A serine in an Asp-Ser-Leu motif, where carrier proteins typically attach their phosphopantetheine arm, marks one end of the binding site on this target, a bacterial carrier domain-containing protein. From there the site runs along a largely nonpolar helix and takes in part of a second helix and nearby loops. The binder was a nanobody (VHH). All structures and outcomes here are model predictions, and none has been checked by experiment.

Target sequence: MDSALFLENIHEALNNQVDELTLETAFQELEKWDSLASVSTVAMIYAEYDVQVSGDELLSCKTLGELKNKIVQKQQMLS

Starting nanobody: QVQLQESGGGLVQPGGSLRLSCAASGSTSSIRFMGWYRQVPGKERELVATILTERFIMFADSARGRFTISRGNAKNTVYLQMNNLKPEDTAVYYCWSLPVGSYGNPTWGQGTQVTVSS

Modelled complex:
Amino acid sequence: MDSALFLENIHEALNNQVDELTLETAFQELEKWDSLASVSTVAMIYAEYDVQVSGDELLSCKTLGELKNKIVQKQQMLS
Amino acid sequence: QVQLQESGGGLVQPGGSLRLSCAASGSTSSIRFMGWYRQVPGKERELVATILTERFIMFADSARGRFTISRGNAKNTVYLQMNNLKPEDTAVYYCWSLPVGSYGNPTWGQGTQVTVSS
Repeated sequence: MDSALFLENIHEALNNQVDELTLETAFQELEKWDSLASVSTVAMIYAEYDVQVSGDELLSCKTLGELKNKIVQKQQMLS
Repeated sequence: QVQLQESGGGLVQPGGSLRLSCAASGSTSSIRFMGWYRQVPGKERELVATILTERFIMFADSARGRFTISRGNAKNTVYLQMNNLKPEDTAVYYCWSLPVGSYGNPTWGQGTQVTVSS
């Protein structure tokens, strides 16, 4: 998975209302992070990466890097 | 264009139950997340529940265990079954829809009032 593209997809899911994102961003601590951000992120992950990440699985990830790794893990389980 | 129509709100006693319905119409050809938010006056809207499929459901902690979300036989209808209602569940409940593949800007319904009062 391309990290730069993943970060752009996250940025778009947050309606471009955040500044710079990195894989070390603690995304659930962002001031703009709310329940809509959670659902939009899950929707983006399904649309762009073809995996289902539950709300509980999303909450288990502290950083965007952890979320990226979760997505990759789930993609490998489907192949 | 998608239009959302809520129904089923009303006045109920504490411990009671209500079932909310939301019907989507218009351009509904894409797979869509649908669900419910609620808003107490003076507060921000908060997630209650959302569903993509019967196996892909999200709940807020406040709703988990008391509320159930499901899709109707019409495919474009979503139901929220609310059990053991409490005064703090009093709010305007909004139906909401987000197409998969077009994220970040959901469609909202007009809202239906739920009042839980002793």

Residues are numbered sequentially along each chain, without an antibody numbering scheme. At the start, the nanobody's framework residues Tyr37 and Leu47 hydrogen-bonded to the target's Leu36 and Ser35, respectively. CDR2 covered the target's Val42, Tyr46 and the loop around Gln52, while Tyr103 of CDR3 reached across both helices. A script chose the mutations. Each candidate was built on and compared with the template, meaning the best design up to that point.

The first candidate combined Phe33→Ser in CDR1 with Leu52→Val in CDR2, and was predicted to destabilize the complex. Phe33 had rested on the target's Ala43, and Leu52 on its Tyr46. The variant could not be placed reliably, so its own contacts are unknown. Both mutations shortened nonpolar side chains and may have left the helix poorly covered, but their effects could not be separated. The starting design remained the template.

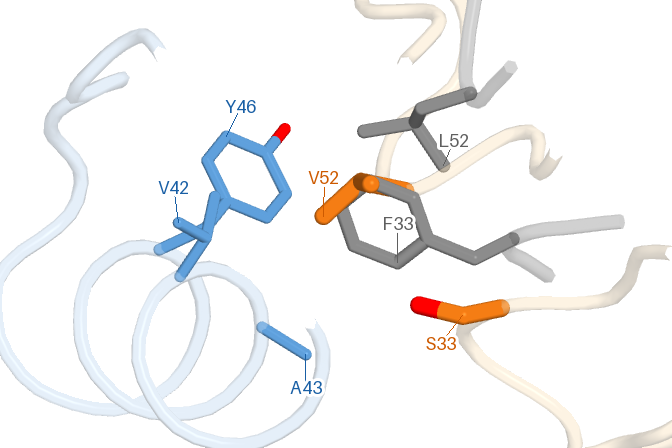
Phe33→Ser and Leu52→Val near the target's Val42, Ala43 and Tyr46, with old side chains in gray, new ones in orange and target residues in blue. Only one of the repeated predictions is pictured each time, with dashes for its possible hydrogen bonds; some don't hold up in repeat predictions, and the text doesn't count them.

Thr50→Tyr, in CDR2, left the predicted stability about where it was. Threonine had only grazed the target's Val39, whereas the tyrosine ring settled against it, as did the nanobody's Leu98. Meanwhile Tyr103 lost contact with the target's Glu12. The gain and loss may have offset each other, and the mutation was not kept.

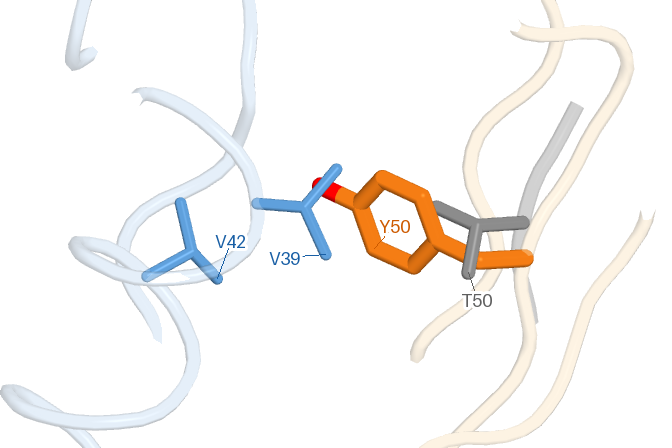
Thr50→Tyr beside the target's Val39 and Val42.

Met58→Ser in CDR2 came with Pro106→Leu in CDR3. Together they were predicted to destabilize the complex and were dropped. Met58 had lain against the target's Val42, and Pro106 against its Leu36. No dependable pose emerged. Serine offers little nonpolar surface to a valine, and replacing proline loosens a loop's backbone, so either could have contributed.

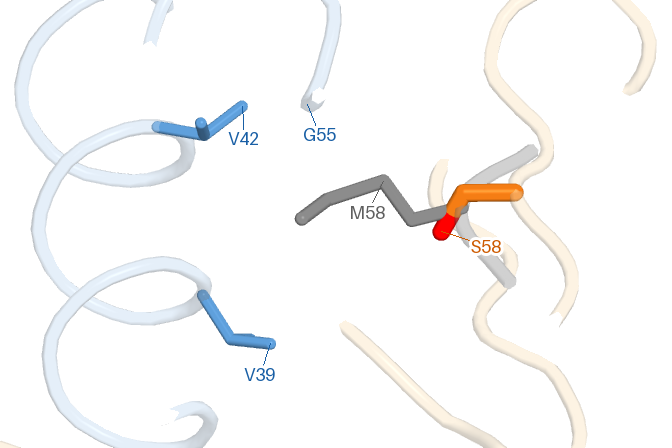
Met58→Ser with the target's Val39, Val42 and Gly55.

Pairing Tyr103→Ile with Pro106→Leu, both in CDR3, gave a predicted destabilization. The template's Tyr103 touched the target's Glu12, Ala13, Ala43, Met44 and Ala47 and hydrogen-bonded to Glu48. Isoleucine has neither the ring's reach nor its hydroxyl, although the loss of proline beside the target's Leu36 may also have mattered. The variant's placement was uncertain, and it was set aside.

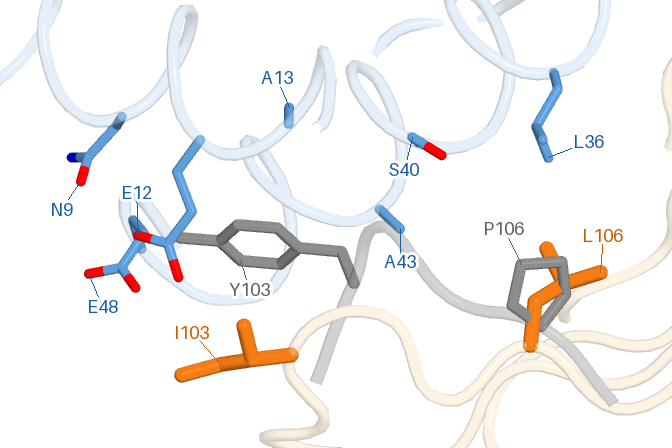
Tyr103→Ile and Pro106→Leu overlaid on the template's pose, near target residues including Glu12, Leu36 and Glu48.

Tyr103→Gln was tried alone in CDR3. The model predicted a less stable complex, and the template stood. No clear binding geometry was found. Glutamine can donate a hydrogen bond, but it lacks the broad face that tyrosine laid across the target's alanines and Met44. Hydrogen-bonding ability alone therefore seemed insufficient here.

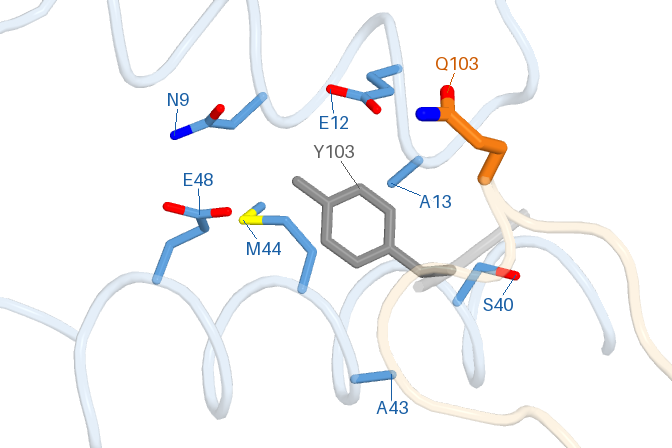
Tyr103→Gln overlaid on the template's pose, with the target's Ala13, Ala43, Met44 and Glu48.

Thr50→Asn in CDR2 and Gly101→Phe in CDR3 were jointly predicted to destabilize the complex, so neither was retained. Thr50 had been marginally in touch with the target's Val39, and Gly101 had no consistent partner. With the variant's pose unresolved, the contacts explain little. An amide may suit the valine poorly, or the loop may have needed glycine's flexibility.

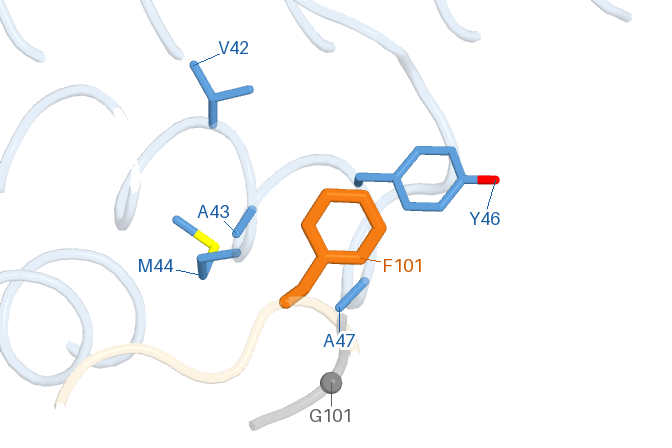
Gly101→Phe overlaid on the template's pose, near the target's Ala43, Tyr46 and Ala47.

Two neighbouring CDR2 mutations, Arg55→Glu and Phe56→Leu, were predicted to stabilize the complex. Position 55 only brushed the target's Gln52, before and after. Leu56 kept phenylalanine's contacts with the target's Val42 and Gln52 and exchanged Val53 for Ser54. Nearby, the nanobody's Thr53 gained contact with the target's Tyr46 and a hydrogen bond to Gln52, and Thr50 closed on Val39, though Tyr103 left Glu12. The smaller leucine may have let CDR2 sit closer, but neither mutation was tested alone. This candidate became the template.

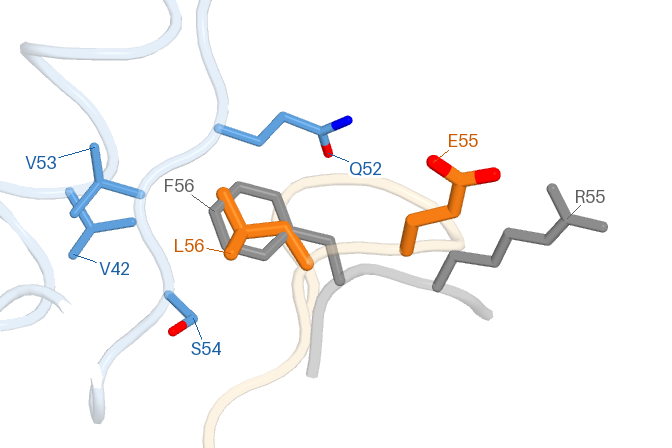
Arg55→Glu and Phe56→Leu beside the target's Val42, Gln52, Val53 and Ser54.

With Gly104→Ala in CDR3, predicted stability was essentially unchanged. Glycine had skimmed the target's Glu12, Ala13, Asn15 and Ser40, and alanine made firmer contact with Asn15. The nanobody's Arg32 also reached the target's Ala47, while Pro106 came away from Leu36. There seemed to be room for a methyl group but no net benefit, so glycine stayed.

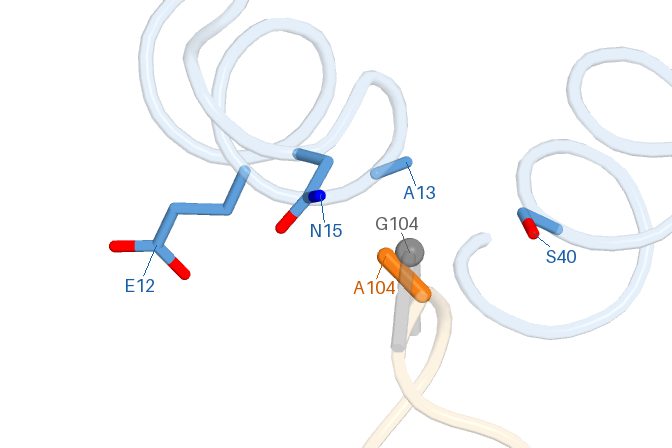
Gly104→Ala among the target's Glu12, Ala13, Asn15 and Ser40.

A predicted loss of stability followed Leu52→Trp in CDR2, which was not carried forward. In this template, Leu52 sat on the target's Val42 and Ala43. The tryptophan variant had no trustworthy pose. Its rigid indole was probably too bulky for a position so close to the helix, even though it preserved the nonpolar character.

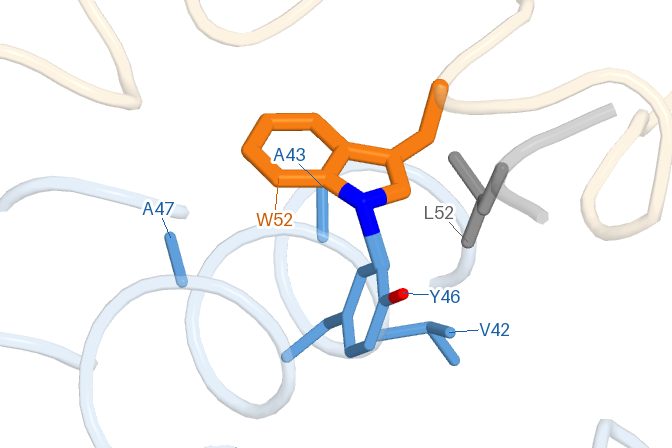
Leu52→Trp near the target's Val42, Ala43, Tyr46 and Ala47.

Met58→Arg, in CDR2, was predicted to destabilize the complex strongly and was rejected. Methionine had fitted against the target's Ser38, Val39 and Val42, and the model could not settle on a placement with arginine there. A charged group pressed against valines would give up water with little compensation, a likely reason for the size of the loss.

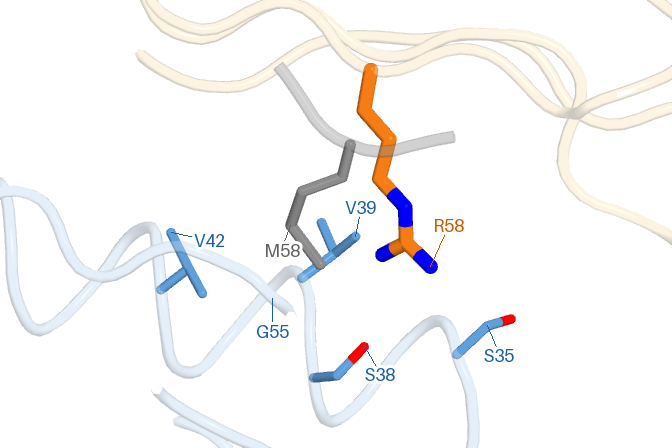
Met58→Arg with the target's Ser35, Ser38, Val39, Val42 and Gly55.

The combination of Met58→Asp in CDR2 and Tyr103→Ile in CDR3 lowered the predicted stability, leaving the template in place. Aspartate replaced the methionine beside the target's valines with a short, charged group. Isoleucine displaced a tyrosine that by now hydrogen-bonded to the target's Ser40 through its backbone, as well as to Glu48. Either change could account for the result, and the pose was too uncertain to say more.

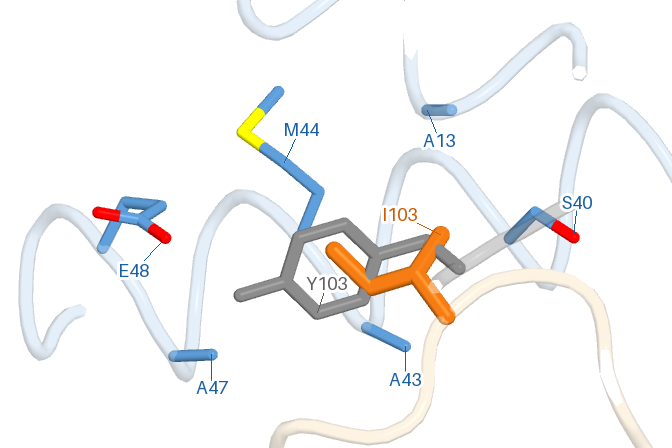
Tyr103→Ile near the target's Ala13, Ser40, Ala43, Met44, Ala47 and Glu48.

For Leu56→Val in CDR2 with Leu98→Phe in CDR3, the prediction was destabilization, and both were discarded. Leu56 had spanned the target's Val42, Gln52 and Ser54, while Leu98 lay at the fringe of Val39, Ser40 and Ala43. The variant was not convincingly docked. Valine may have been too short for its patch, or phenylalanine too large for the space over the helix.

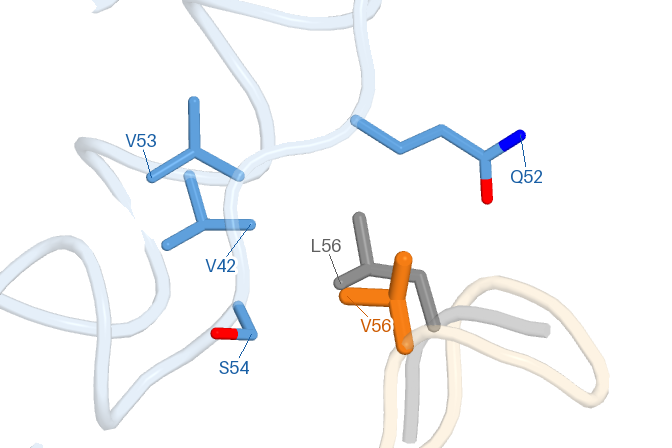
Leu56→Val beside the target's Val42, Gln52, Val53 and Ser54.

Thr53→His, another CDR2 mutation, was predicted to destabilize the complex and went no further. Threonine had leaned on the target's Tyr46 while hydrogen-bonding to Gln52, a pairing suited to a compact residue with both a methyl and a hydroxyl. Histidine gave no reliable pose. Its larger ring presumably could not satisfy both partners from the same backbone position.

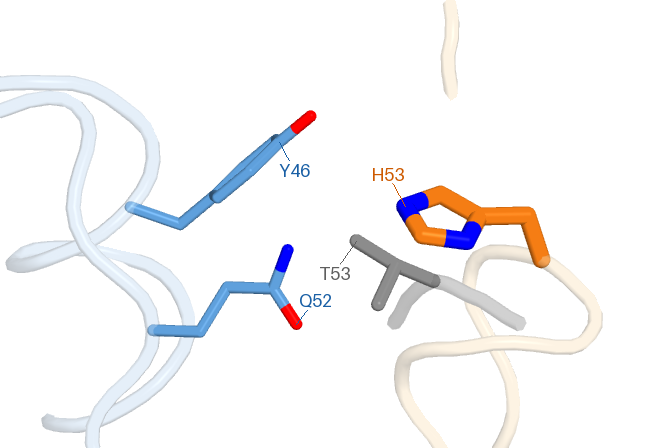
Thr53→His with the target's Tyr46 and Gln52.

Putting lysine in CDR2 through Met58→Lys caused a large predicted destabilization, and methionine was retained. The variant's binding geometry was undetermined. Lysine resembles methionine in length and flexibility but ends in a charge. Together with the arginine result, this suggested that the patch formed by the target's Ser38, Val39 and Val42 tolerates positive charge poorly, although the target is acidic overall.

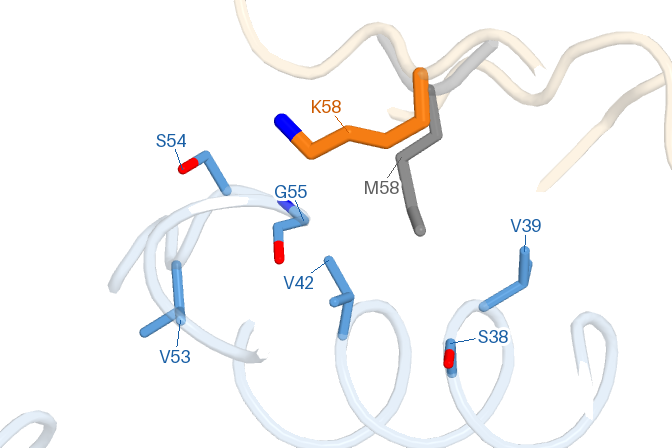
Met58→Lys overlaid on the template's pose, near target residues including Ser38, Val39 and Val42.

Trp96→Met, at the base of CDR3, was predicted to stabilize the complex and produced a new template. Tryptophan had contacted the target's Val39, whereas methionine made only glancing contact with Leu36. The nanobody's Leu98 now lay against Val39. Since position 96 itself lost contact, the benefit may have come from removing bulk and letting its neighbours settle.

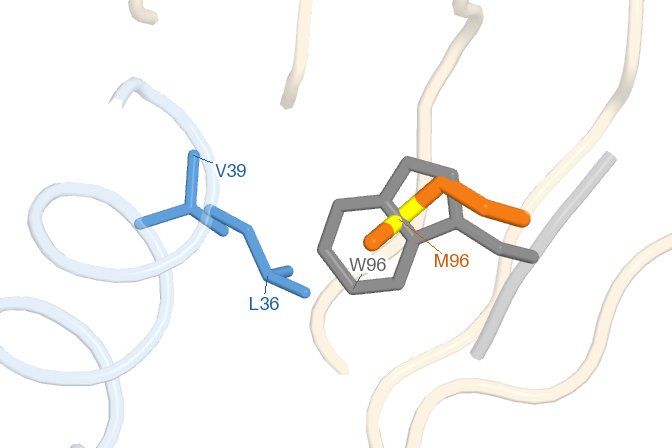
Trp96→Met near the target's Leu36 and Val39.

Arg32→Leu in CDR1 and Leu98→Gly in CDR3 together raised the predicted stability, and both entered the template. Arg32 had lacked a steady partner, but Leu32 met the target's Ala43. Gly98 gave up leucine's contacts with the target's Val39 and Ser40. The nanobody's Leu52 also reached Ala43 as Tyr103 left it, and Ser102 hydrogen-bonded to the target's Asn15. Leucine suits the exposed alanine, and glycine may have made room for the rearrangement, but their separate shares are unknown.

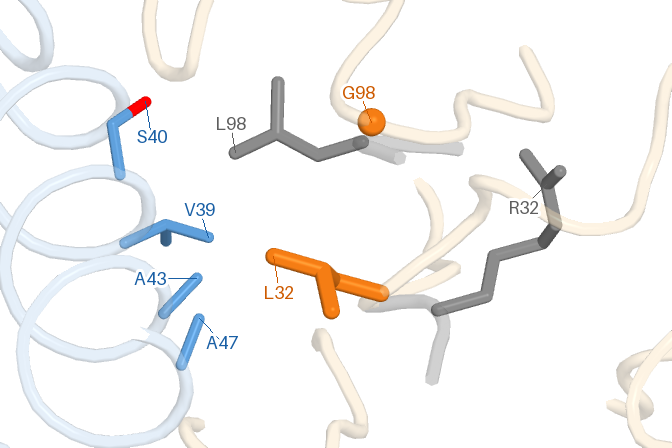
Arg32→Leu and Leu98→Gly with the target's Val39, Ser40, Ala43 and Ala47.

Met96→Val shortened the residue at the base of CDR3 again. It was predicted to stabilize the complex and was adopted. Methionine's faint contact with the target's Leu36 disappeared, and valine made no lasting contact of its own. The nanobody's Ser102 switched its hydrogen bond from the target's Asn15 to the backbone of Glu12, while Phe33 left Ala43. Direct contacts do not explain the gain. Valine favors β-strands and may have supported the loop's shape.

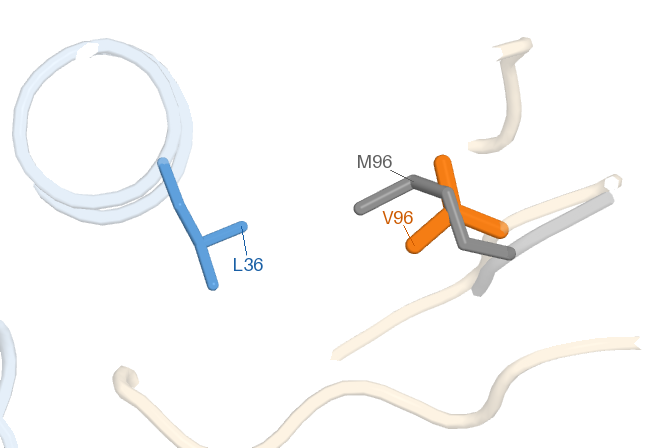
Met96→Val near the target's Leu36.

Leu52→Arg and Thr53→Asn, adjacent in CDR2, were predicted to destabilize the complex severely, and the template was kept. Leu52 had covered the target's Ala43 and Tyr46, and Thr53 had engaged Tyr46 and Gln52. No credible pose was obtained. Arginine brought bulk and charge to a nonpolar surface, while asparagine lacked threonine's methyl, so both may have contributed.

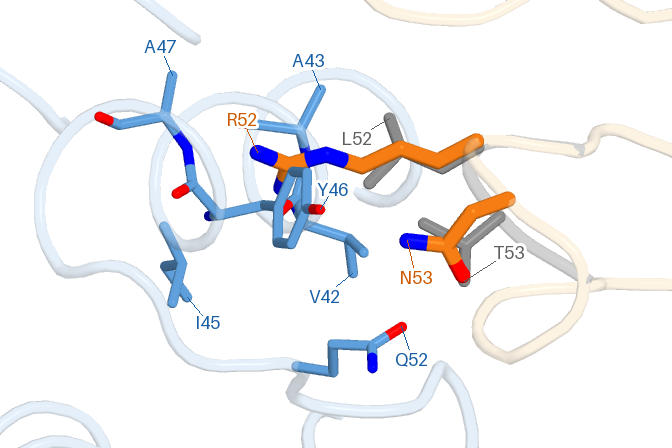
Leu52→Arg and Thr53→Asn overlaid on the template's pose, near target residues including Ala43, Tyr46 and Gln52.

The best design overall was the Met96→Val candidate. Relative to the start, it carried Arg32→Leu, Arg55→Glu, Phe56→Leu, Trp96→Val and Leu98→Gly. It was predicted to form a much more stable complex, and its interface was modelled with confidence.

Final nanobody: QVQLQESGGGLVQPGGSLRLSCAASGSTSSILFMGWYRQVPGKERELVATILTEELIMFADSARGRFTISRGNAKNTVYLQMNNLKPEDTAVYYCVSGPVGSYGNPTWGQGTQVTVSS

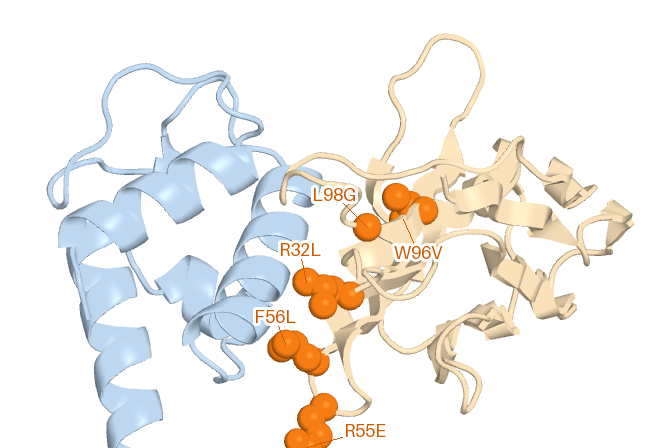
The whole final complex, with the target in pale blue, the nanobody in pale orange and side chains that differ from the start as orange spheres.

On this target, the predictions favor close nonpolar coverage of the main helix with hydrogen bonds around its edges. In the final model, the nanobody's Phe33, Thr50 and Met58 covered the target's Val39, Leu32 and Leu52 shared Ala43, and Leu56 lay on Val42 and the adjoining loop. Medium-sized nonpolar side chains suited positions 32, 52, 56 and 58. A compact threonine at 53 served both the target's Tyr46 and Gln52, and the nanobody's Glu55 also hydrogen-bonded to Gln52. At the other end, the nanobody's Tyr37, Leu47 and Pro106 held the target's Ser35 and Leu36.

In CDR3, the predictions favor tyrosine at 103, with its ring bridging the helices and its hydroxyl available to the target's Glu48. Beside it, Ser102 and the backbone of Gly104 hydrogen-bonded to the target's Glu12. Small residues were preferred at 96 and, alongside Leu32, at 98, even at the cost of direct contacts. The changes to avoid, by these predictions, are positive charge at 58, bulky rings at 52 or 53, arginine at 52 paired with asparagine at 53, and loss of the tyrosine at 103.